Engineer: The target is a toxin from Paraburkholderia terrae, possibly just one domain of it. Its mostly helical site mixes greasy side chains with charges of both signs. How does a minibinder cover the grease without stranding those charges?

The target sequence: MAATFVELAPFRRCREDYLMDDEYRALQIVLMQNPEAGDVVRGTGGLRKLRFGDARRGKGKRGGLRVMYYYWVKGPQFWMFTLYDKDEVEDLSSKERGVLSEMLREVIKLADR

The starting binder: MTAEERIEEKLREKGFDPDLLFSMPPPNDSGDVIVTYFFYMLRKKDGSVFLAVAVARDDDDAEIISKEIKKYD

Predicted structure:
Amino acid sequence: MAATFVELAPFRRCREDYLMDDEYRALQIVLMQNPEAGDVVRGTGGLRKLRFGDARRGKGKRGGLRVMYYYWVKGPQFWMFTLYDKDEVEDLSSKERGVLSEMLREVIKLADR
Amino acid sequence: MTAEERIEEKLREKGFDPDLLFSMPPPNDSGDVIVTYFFYMLRKKDGSVFLAVAVARDDDDAEIISKEIKKYD
Repeated sequence: MAATFVELAPFRRCREDYLMDDEYRALQIVLMQNPEAGDVVRGTGGLRKLRFGDARRGKGKRGGLRVMYYYWVKGPQFWMFTLYDKDEVEDLSSKERGVLSEMLREVIKLADR
Repeated sequence: MTAEERIEEKLREKGFDPDLLFSMPPPNDSGDVIVTYFFYMLRKKDGSVFLAVAVARDDDDAEIISKEIKKYD
């Protein structure tokens, strides 16, 4: 499968803090092999959350990373929304999730035209 | 000044703290007009957040569509 990875600004700003280039490539391979690997977040129009980078890499991040993305099948494209370690930072607020959900809905409308 | 900088300046003048989330070209069905869409999370000091959408044809022609889809408290 060949796919494009589109980084949203929140993801781009933090990716290198959490993932070396080889680890990001590994994440991309996982998603290309199984685009639906992440669990759908209810009420978001298809945003997915995937745990990545479990402790097997020995980096001391025991909860692993959480990757939020959207799989746009028509591309195919992966829209990489954000990346965080739940043990180190609080999840997005319900307010902020609402904004991301509405943004995703608008972006899909524009992309499907 | 880029379209993004112009848009953010206008949003700040309205009392918001803008955070760019995404930009995209729309699908080119007609080919007549090419615009860029910018999606912002807007925050106010009181903790409220909003979604704003802006459009620009070039760096000098940027317009805020001003879509406050919902205030999230």

Analyst: It starts by laying a sheet across the site. Every structure and outcome here is predicted, not measured.

Engineer: Take alanine in place of binder Ser23, which has no steady contact, and threonine in place of Ser48, which grazes target Lys95. Is that worth synthesizing for tighter binding?

Analyst: No, it is predicted to bind worse. Neither new residue holds a contact, and losing so faint a touch hardly explains the drop. The start remains the running best.

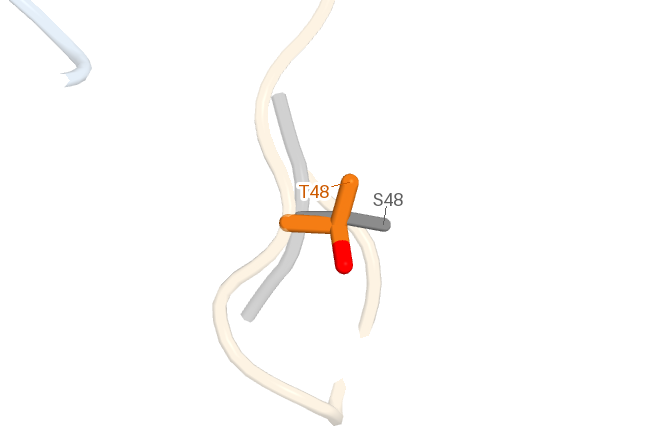
Threonine in place of Ser48, with no target residue near enough to draw; close-ups show old side chains gray, new ones orange and target residues blue. Each close-up shows one of several predicted models, with close polar atoms joined by dashes; the description keeps to bonds found in a majority of the models.

Engineer: Binder Leu20 brushes target Ala9 and Arg13, and Ile69 rests against target Glu102. Does binding rise with methionine in place of Leu20 and valine in place of Ile69?

Analyst: No, predicted binding falls sharply. The variant has no reliable placement, so the cause is unclear.

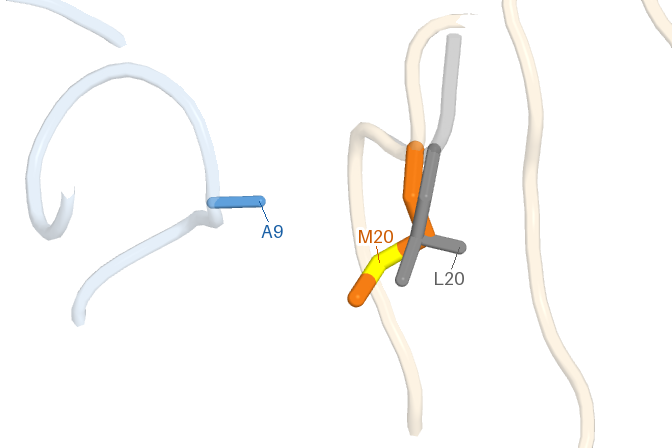
Methionine in place of Leu20, beside target Ala9.

Engineer: Binder Phe22 lies against target Val6, Leu8, Met103 and Val107, while Pro26 has no steady partner. Is alanine in place of Phe22, with glutamate in place of Pro26, an upgrade?

Analyst: Yes, a predicted upgrade, and the new running best. Ala22 only skims target Ala9, Met103 and Val107, but Glu26 forms a salt bridge with target Arg113. Binder Leu21 gains target Phe81, while Pro27 loses target Ala111. The charge pair may help, or removing the ring may let the strand settle; the effects are inseparable.

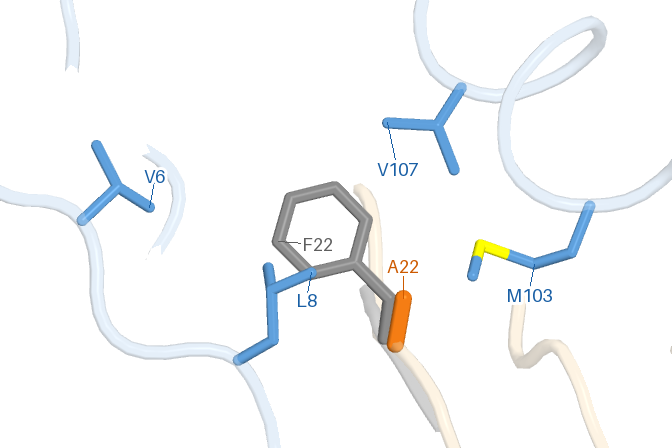
Alanine in place of Phe22, among target Val6, Leu8, Met103 and Val107.

Engineer: Now binder Ser23 grazes target Arg12, Tyr37 leans on target Leu110, and Ser48 has no steady contact. Is it worth making aspartate in place of Ser23, histidine in place of Tyr37 and aspartate in place of Ser48?

Analyst: Yes, it is predicted to bind better, and becomes the running best. Asp23 pairs with target Arg12 and nestles against Ala9, hydrogen bonding to its backbone. Asp48 pairs with target Lys95, and His37 keeps Leu110. The acids plausibly outweigh what is lost: binder Asp19's salt bridge to target Arg13, and backbone hydrogen bonds from Leu20 to target Arg13 and Leu21 to target Ala9.

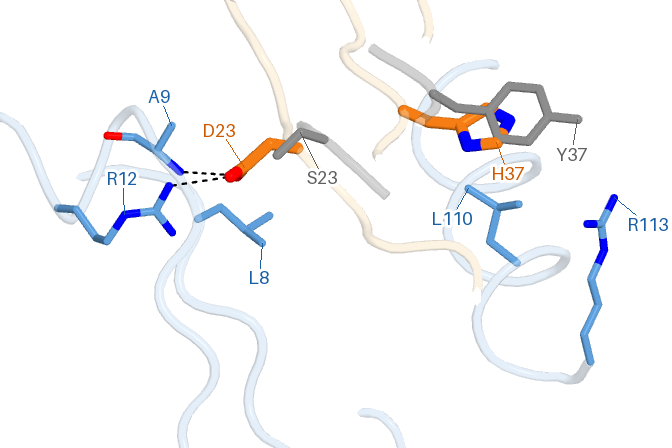
Aspartate in place of Ser23 and histidine in place of Tyr37, with target Ala9, Arg12 and Leu110.

Engineer: Binder Ala22 lightly meets target Leu8, Phe81, Met103 and Val107; Tyr72 covers target Lys95 and Gly98. What does lysine in place of Ala22, with arginine in place of Tyr72, do to binding?

Analyst: It falls steeply in the prediction, with no trustworthy pose. Lysine may bury a charge in grease, and arginine may repel target Lys95.

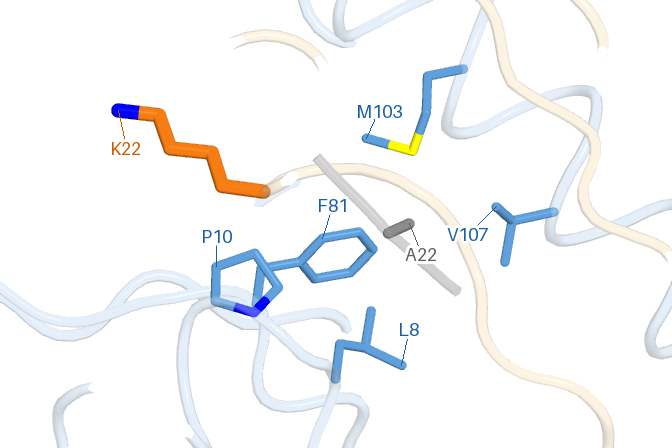
Lysine in place of Ala22, overlaid on the earlier pose near target Leu8, Phe81, Met103 and Val107.

Engineer: Is methionine in place of His37, which meets target Leu110, an upgrade alongside asparagine in place of Tyr72, which meets target Lys95 and Gly98?

Analyst: No, a large predicted downgrade, without a dependable pose. Both positions lose flat rings, which may matter at either.

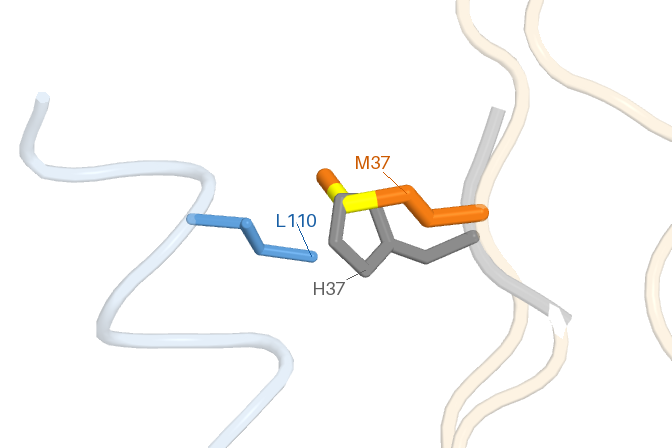
Methionine in place of His37, overlaid on the earlier pose beside target Leu110.

Engineer: Binder Lys67 now has no steady contact, and Tyr72 still covers target Lys95 and Gly98. Would glutamate in place of Lys67 and histidine in place of Tyr72 merit synthesis?

Analyst: Yes, binding is expected to improve, making this the running best. His72 keeps those contacts and adds target Val99, though binder Val49 loses target Glu96. Glu67 finds no partner. A compact ring may fit better, but the charge reversal could also contribute.

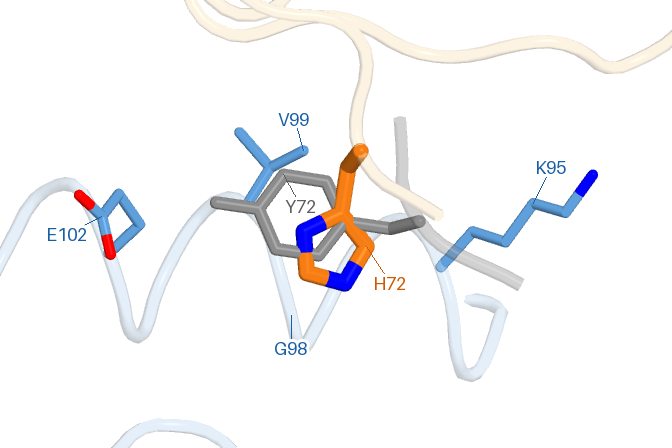
Histidine in place of Tyr72, with target Lys95, Gly98, Val99 and Glu102.

Engineer: Neither binder Asp17 nor Val55 steadily touches the target. Does binding rise with asparagine in place of Asp17 and isoleucine in place of Val55?

Analyst: No, computed binding drops greatly. Neither gains a contact, yet the binder shifts, parting its Met24 from target Leu110 and its Asp48 from target Lys95. The effect seems indirect.

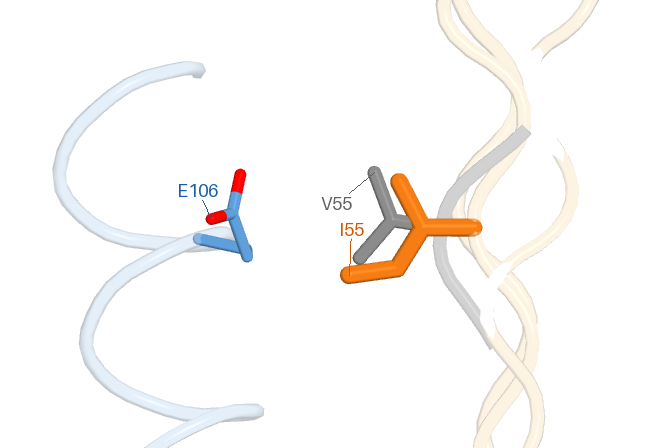
Isoleucine in place of Val55 near target Glu106, with the old binder overlaid on the new pose.

Engineer: Binder Met24 sits against target Val107 and Leu110; Ala62 has no steady contact. Is isoleucine in place of Met24, with glycine in place of Ala62, an upgrade?

Analyst: No, more of a predicted sidegrade, so the running best stands. Ile24 keeps the same partners and Gly62 has none. A similarly sized greasy side chain apparently serves at 24.

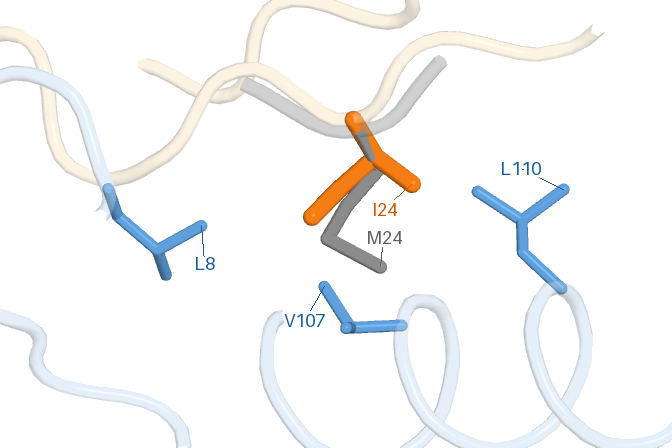
Isoleucine in place of Met24, with target Leu8, Val107 and Leu110.

Engineer: Consider glutamate in place of Lys14, serine in place of Asn28 and threonine in place of Ile34, all binder positions without steady contacts. Worth synthesizing?

Analyst: No, it is expected to bind far worse. They still contact nothing steadily, but the pose moves and binder His72 loses target Val99. The contacts don't explain so large a loss.

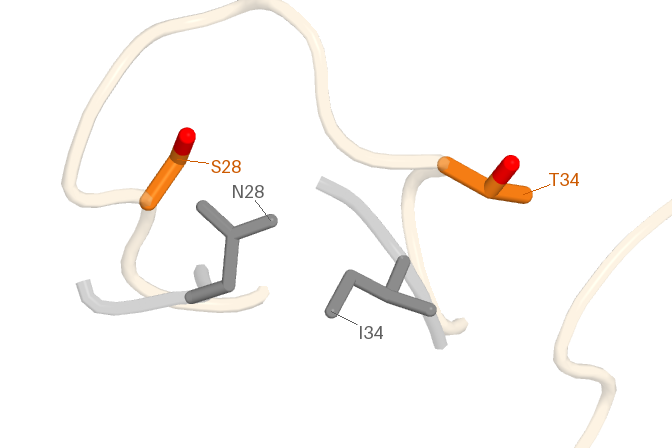
Threonine in place of Ile34 and serine in place of Asn28, with the old binder overlaid on the new pose and no target residue close by.

Engineer: Binder Asp60 and Ile69 currently lack steady contacts too. Determine whether binding rises with glutamate in place of Asp60 and methionine in place of Ile69.

Analyst: It is predicted to plunge, and the placement becomes uncertain. No direct contact accounts for that.

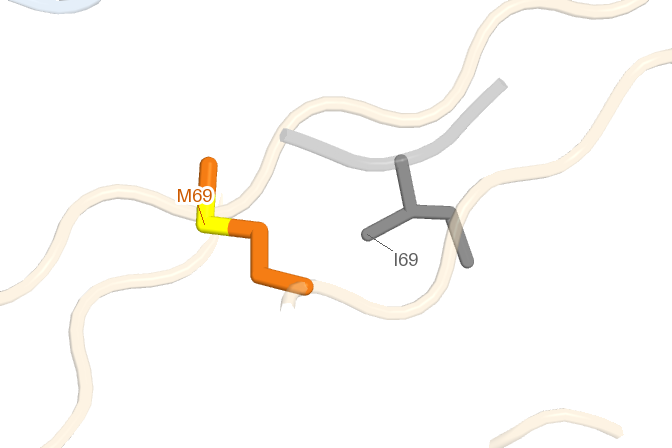
Methionine in place of Ile69, overlaid on the earlier pose with no target residue close by.

Engineer: Binder Phe39 spans target Met103, Glu106, Val107 and Leu110, while Met41 meets target Glu96, Val99 and Leu100. Is leucine in place of Phe39, with asparagine in place of Met41, an upgrade?

Analyst: No, a severe predicted downgrade, with no convincing pose. Shrinking one side chain and making the other polar probably leaves the helix's greasy face poorly covered.

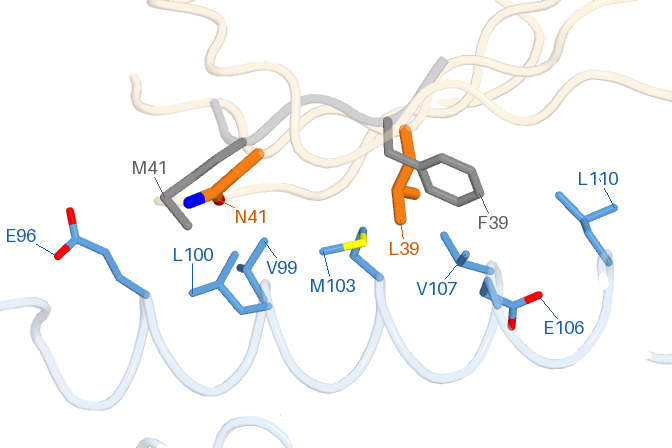
Leucine in place of Phe39 and asparagine in place of Met41, overlaid on the earlier pose along target Val99, Leu100, Met103, Val107 and Leu110.

Engineer: Binder Glu26 pairs with target Arg113, and Lys70 with target Glu102. Should I make alanine in place of Glu26 and isoleucine in place of Lys70?

Analyst: No, much weaker binding is expected. No reliable pose emerges. Neither replacement can form a salt bridge, a plausible cause, though their shares are unknown.

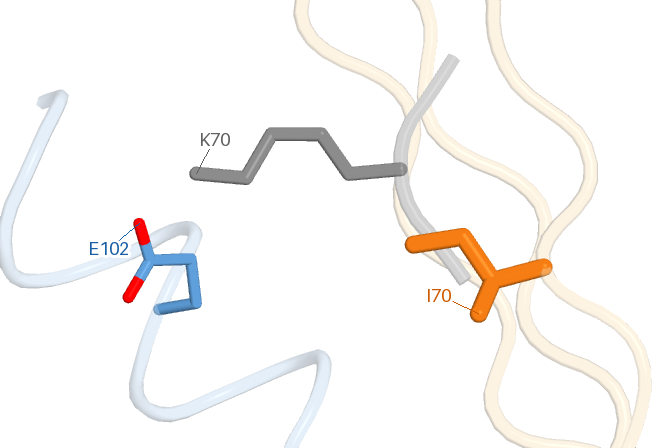
Isoleucine in place of Lys70, overlaid on the earlier pose beside target Glu102.

Engineer: Binder Ala22 skims target Leu8, Phe81, Met103 and Val107, and His37 meets target Leu110. Does binding rise with methionine in place of Ala22 and tyrosine in place of His37?

Analyst: No, modelled binding falls a long way. Met22 reaches target Leu8 and Val107, and Tyr37 keeps Leu110, but the pose shifts. Binder Asp23 loses target Ala9, and Phe39 loses target Glu106. Added bulk may dislodge the sheet.

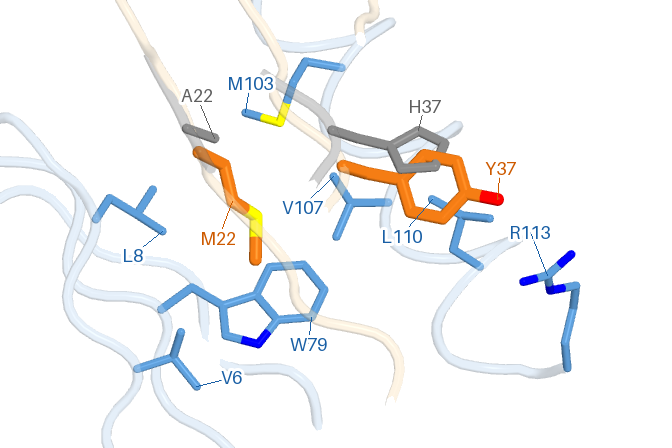
Methionine in place of Ala22 and tyrosine in place of His37, with target Leu8, Met103, Val107 and Leu110.

Engineer: Binder Leu20 touches target Ala9, Met24 target Val107 and Leu110, and His37 target Leu110. Is phenylalanine in place of Leu20, alanine in place of Met24 and tryptophan in place of His37 an upgrade?

Analyst: No, a major predicted downgrade, with no settled placement. Alanine may leave a gap, or the larger rings may crowd the interface.

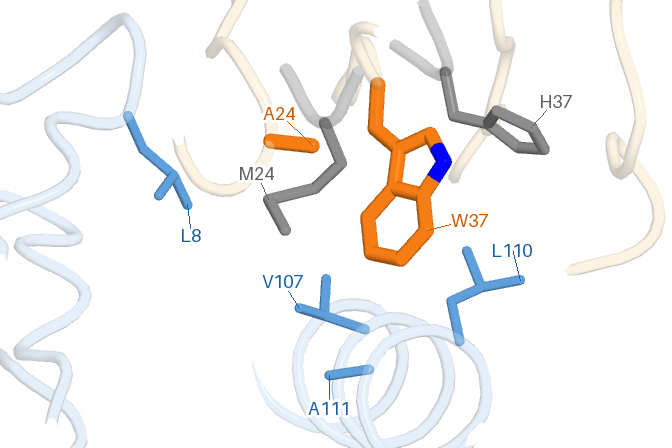
Alanine in place of Met24 and tryptophan in place of His37, with target Leu8, Val107, Leu110 and Ala111.

Engineer: Binder Leu21 contacts target Leu100 and Met103, Asp23 holds target Ala9 and Arg12, and Val49 meets target Lys95 and Val99. Is phenylalanine in place of Leu21, methionine in place of Asp23 and tyrosine in place of Val49 worth making?

Analyst: No, its predicted binding is far worse, and its pose is unresolved. Methionine cannot reproduce aspartate's polar bonds, and the rings may not fit.

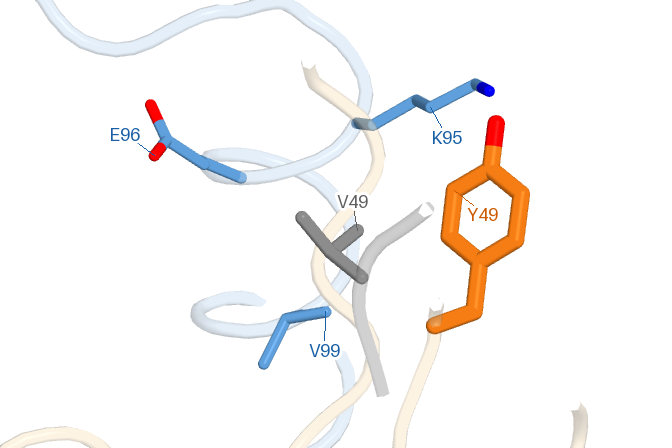
Tyrosine in place of Val49, overlaid on the earlier pose near target Lys95, Glu96 and Val99.

Engineer: Which design comes out best overall?

Analyst: The one carrying Ala22, Asp23, Glu26, His37, Asp48, Glu67 and His72. Its predicted binding is far better than the start's, with a confidently modelled interface.

Its sequence: MTAEERIEEKLREKGFDPDLLADMPEPNDSGDVIVTHFFYMLRKKDGDVFLAVAVARDDDDAEIISEEIKKHD

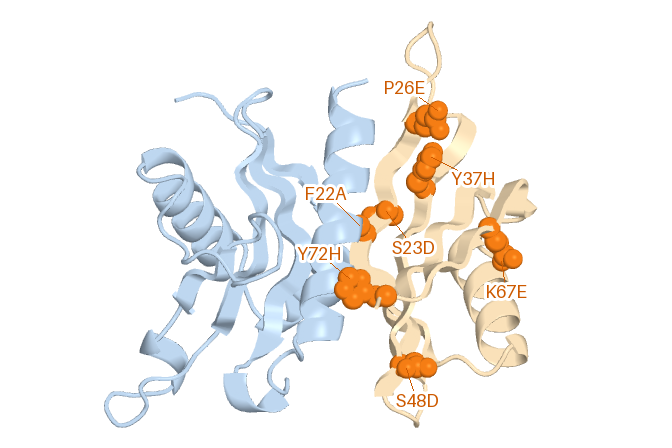
The final complex, with target pale blue, binder pale orange and side chains changed from the start as orange spheres.

Engineer: What does this target want from a binder?

Analyst: The predictions favor a greasy center: binder Leu21, Phe39, Met41, Val49, Leu51 and methionine or isoleucine at 24, covering target Val99, Leu100, Met103, Val107 and Leu110. Around it they favor matched charges, with binder Glu4, Asp23, Glu26 and Asp48 facing target Arg13, Arg12, Arg113 and Lys95, and binder Arg43 and Lys70 facing target Glu96 and Glu102. They also lean toward a small residue at 22 and histidines at 37 and 72.

They disfavor crowding the sheet, thinning its greasy center, removing charge pairs and assuming that positions without contacts are free to change. Since the mutations come in groups, each single-position preference remains an inference.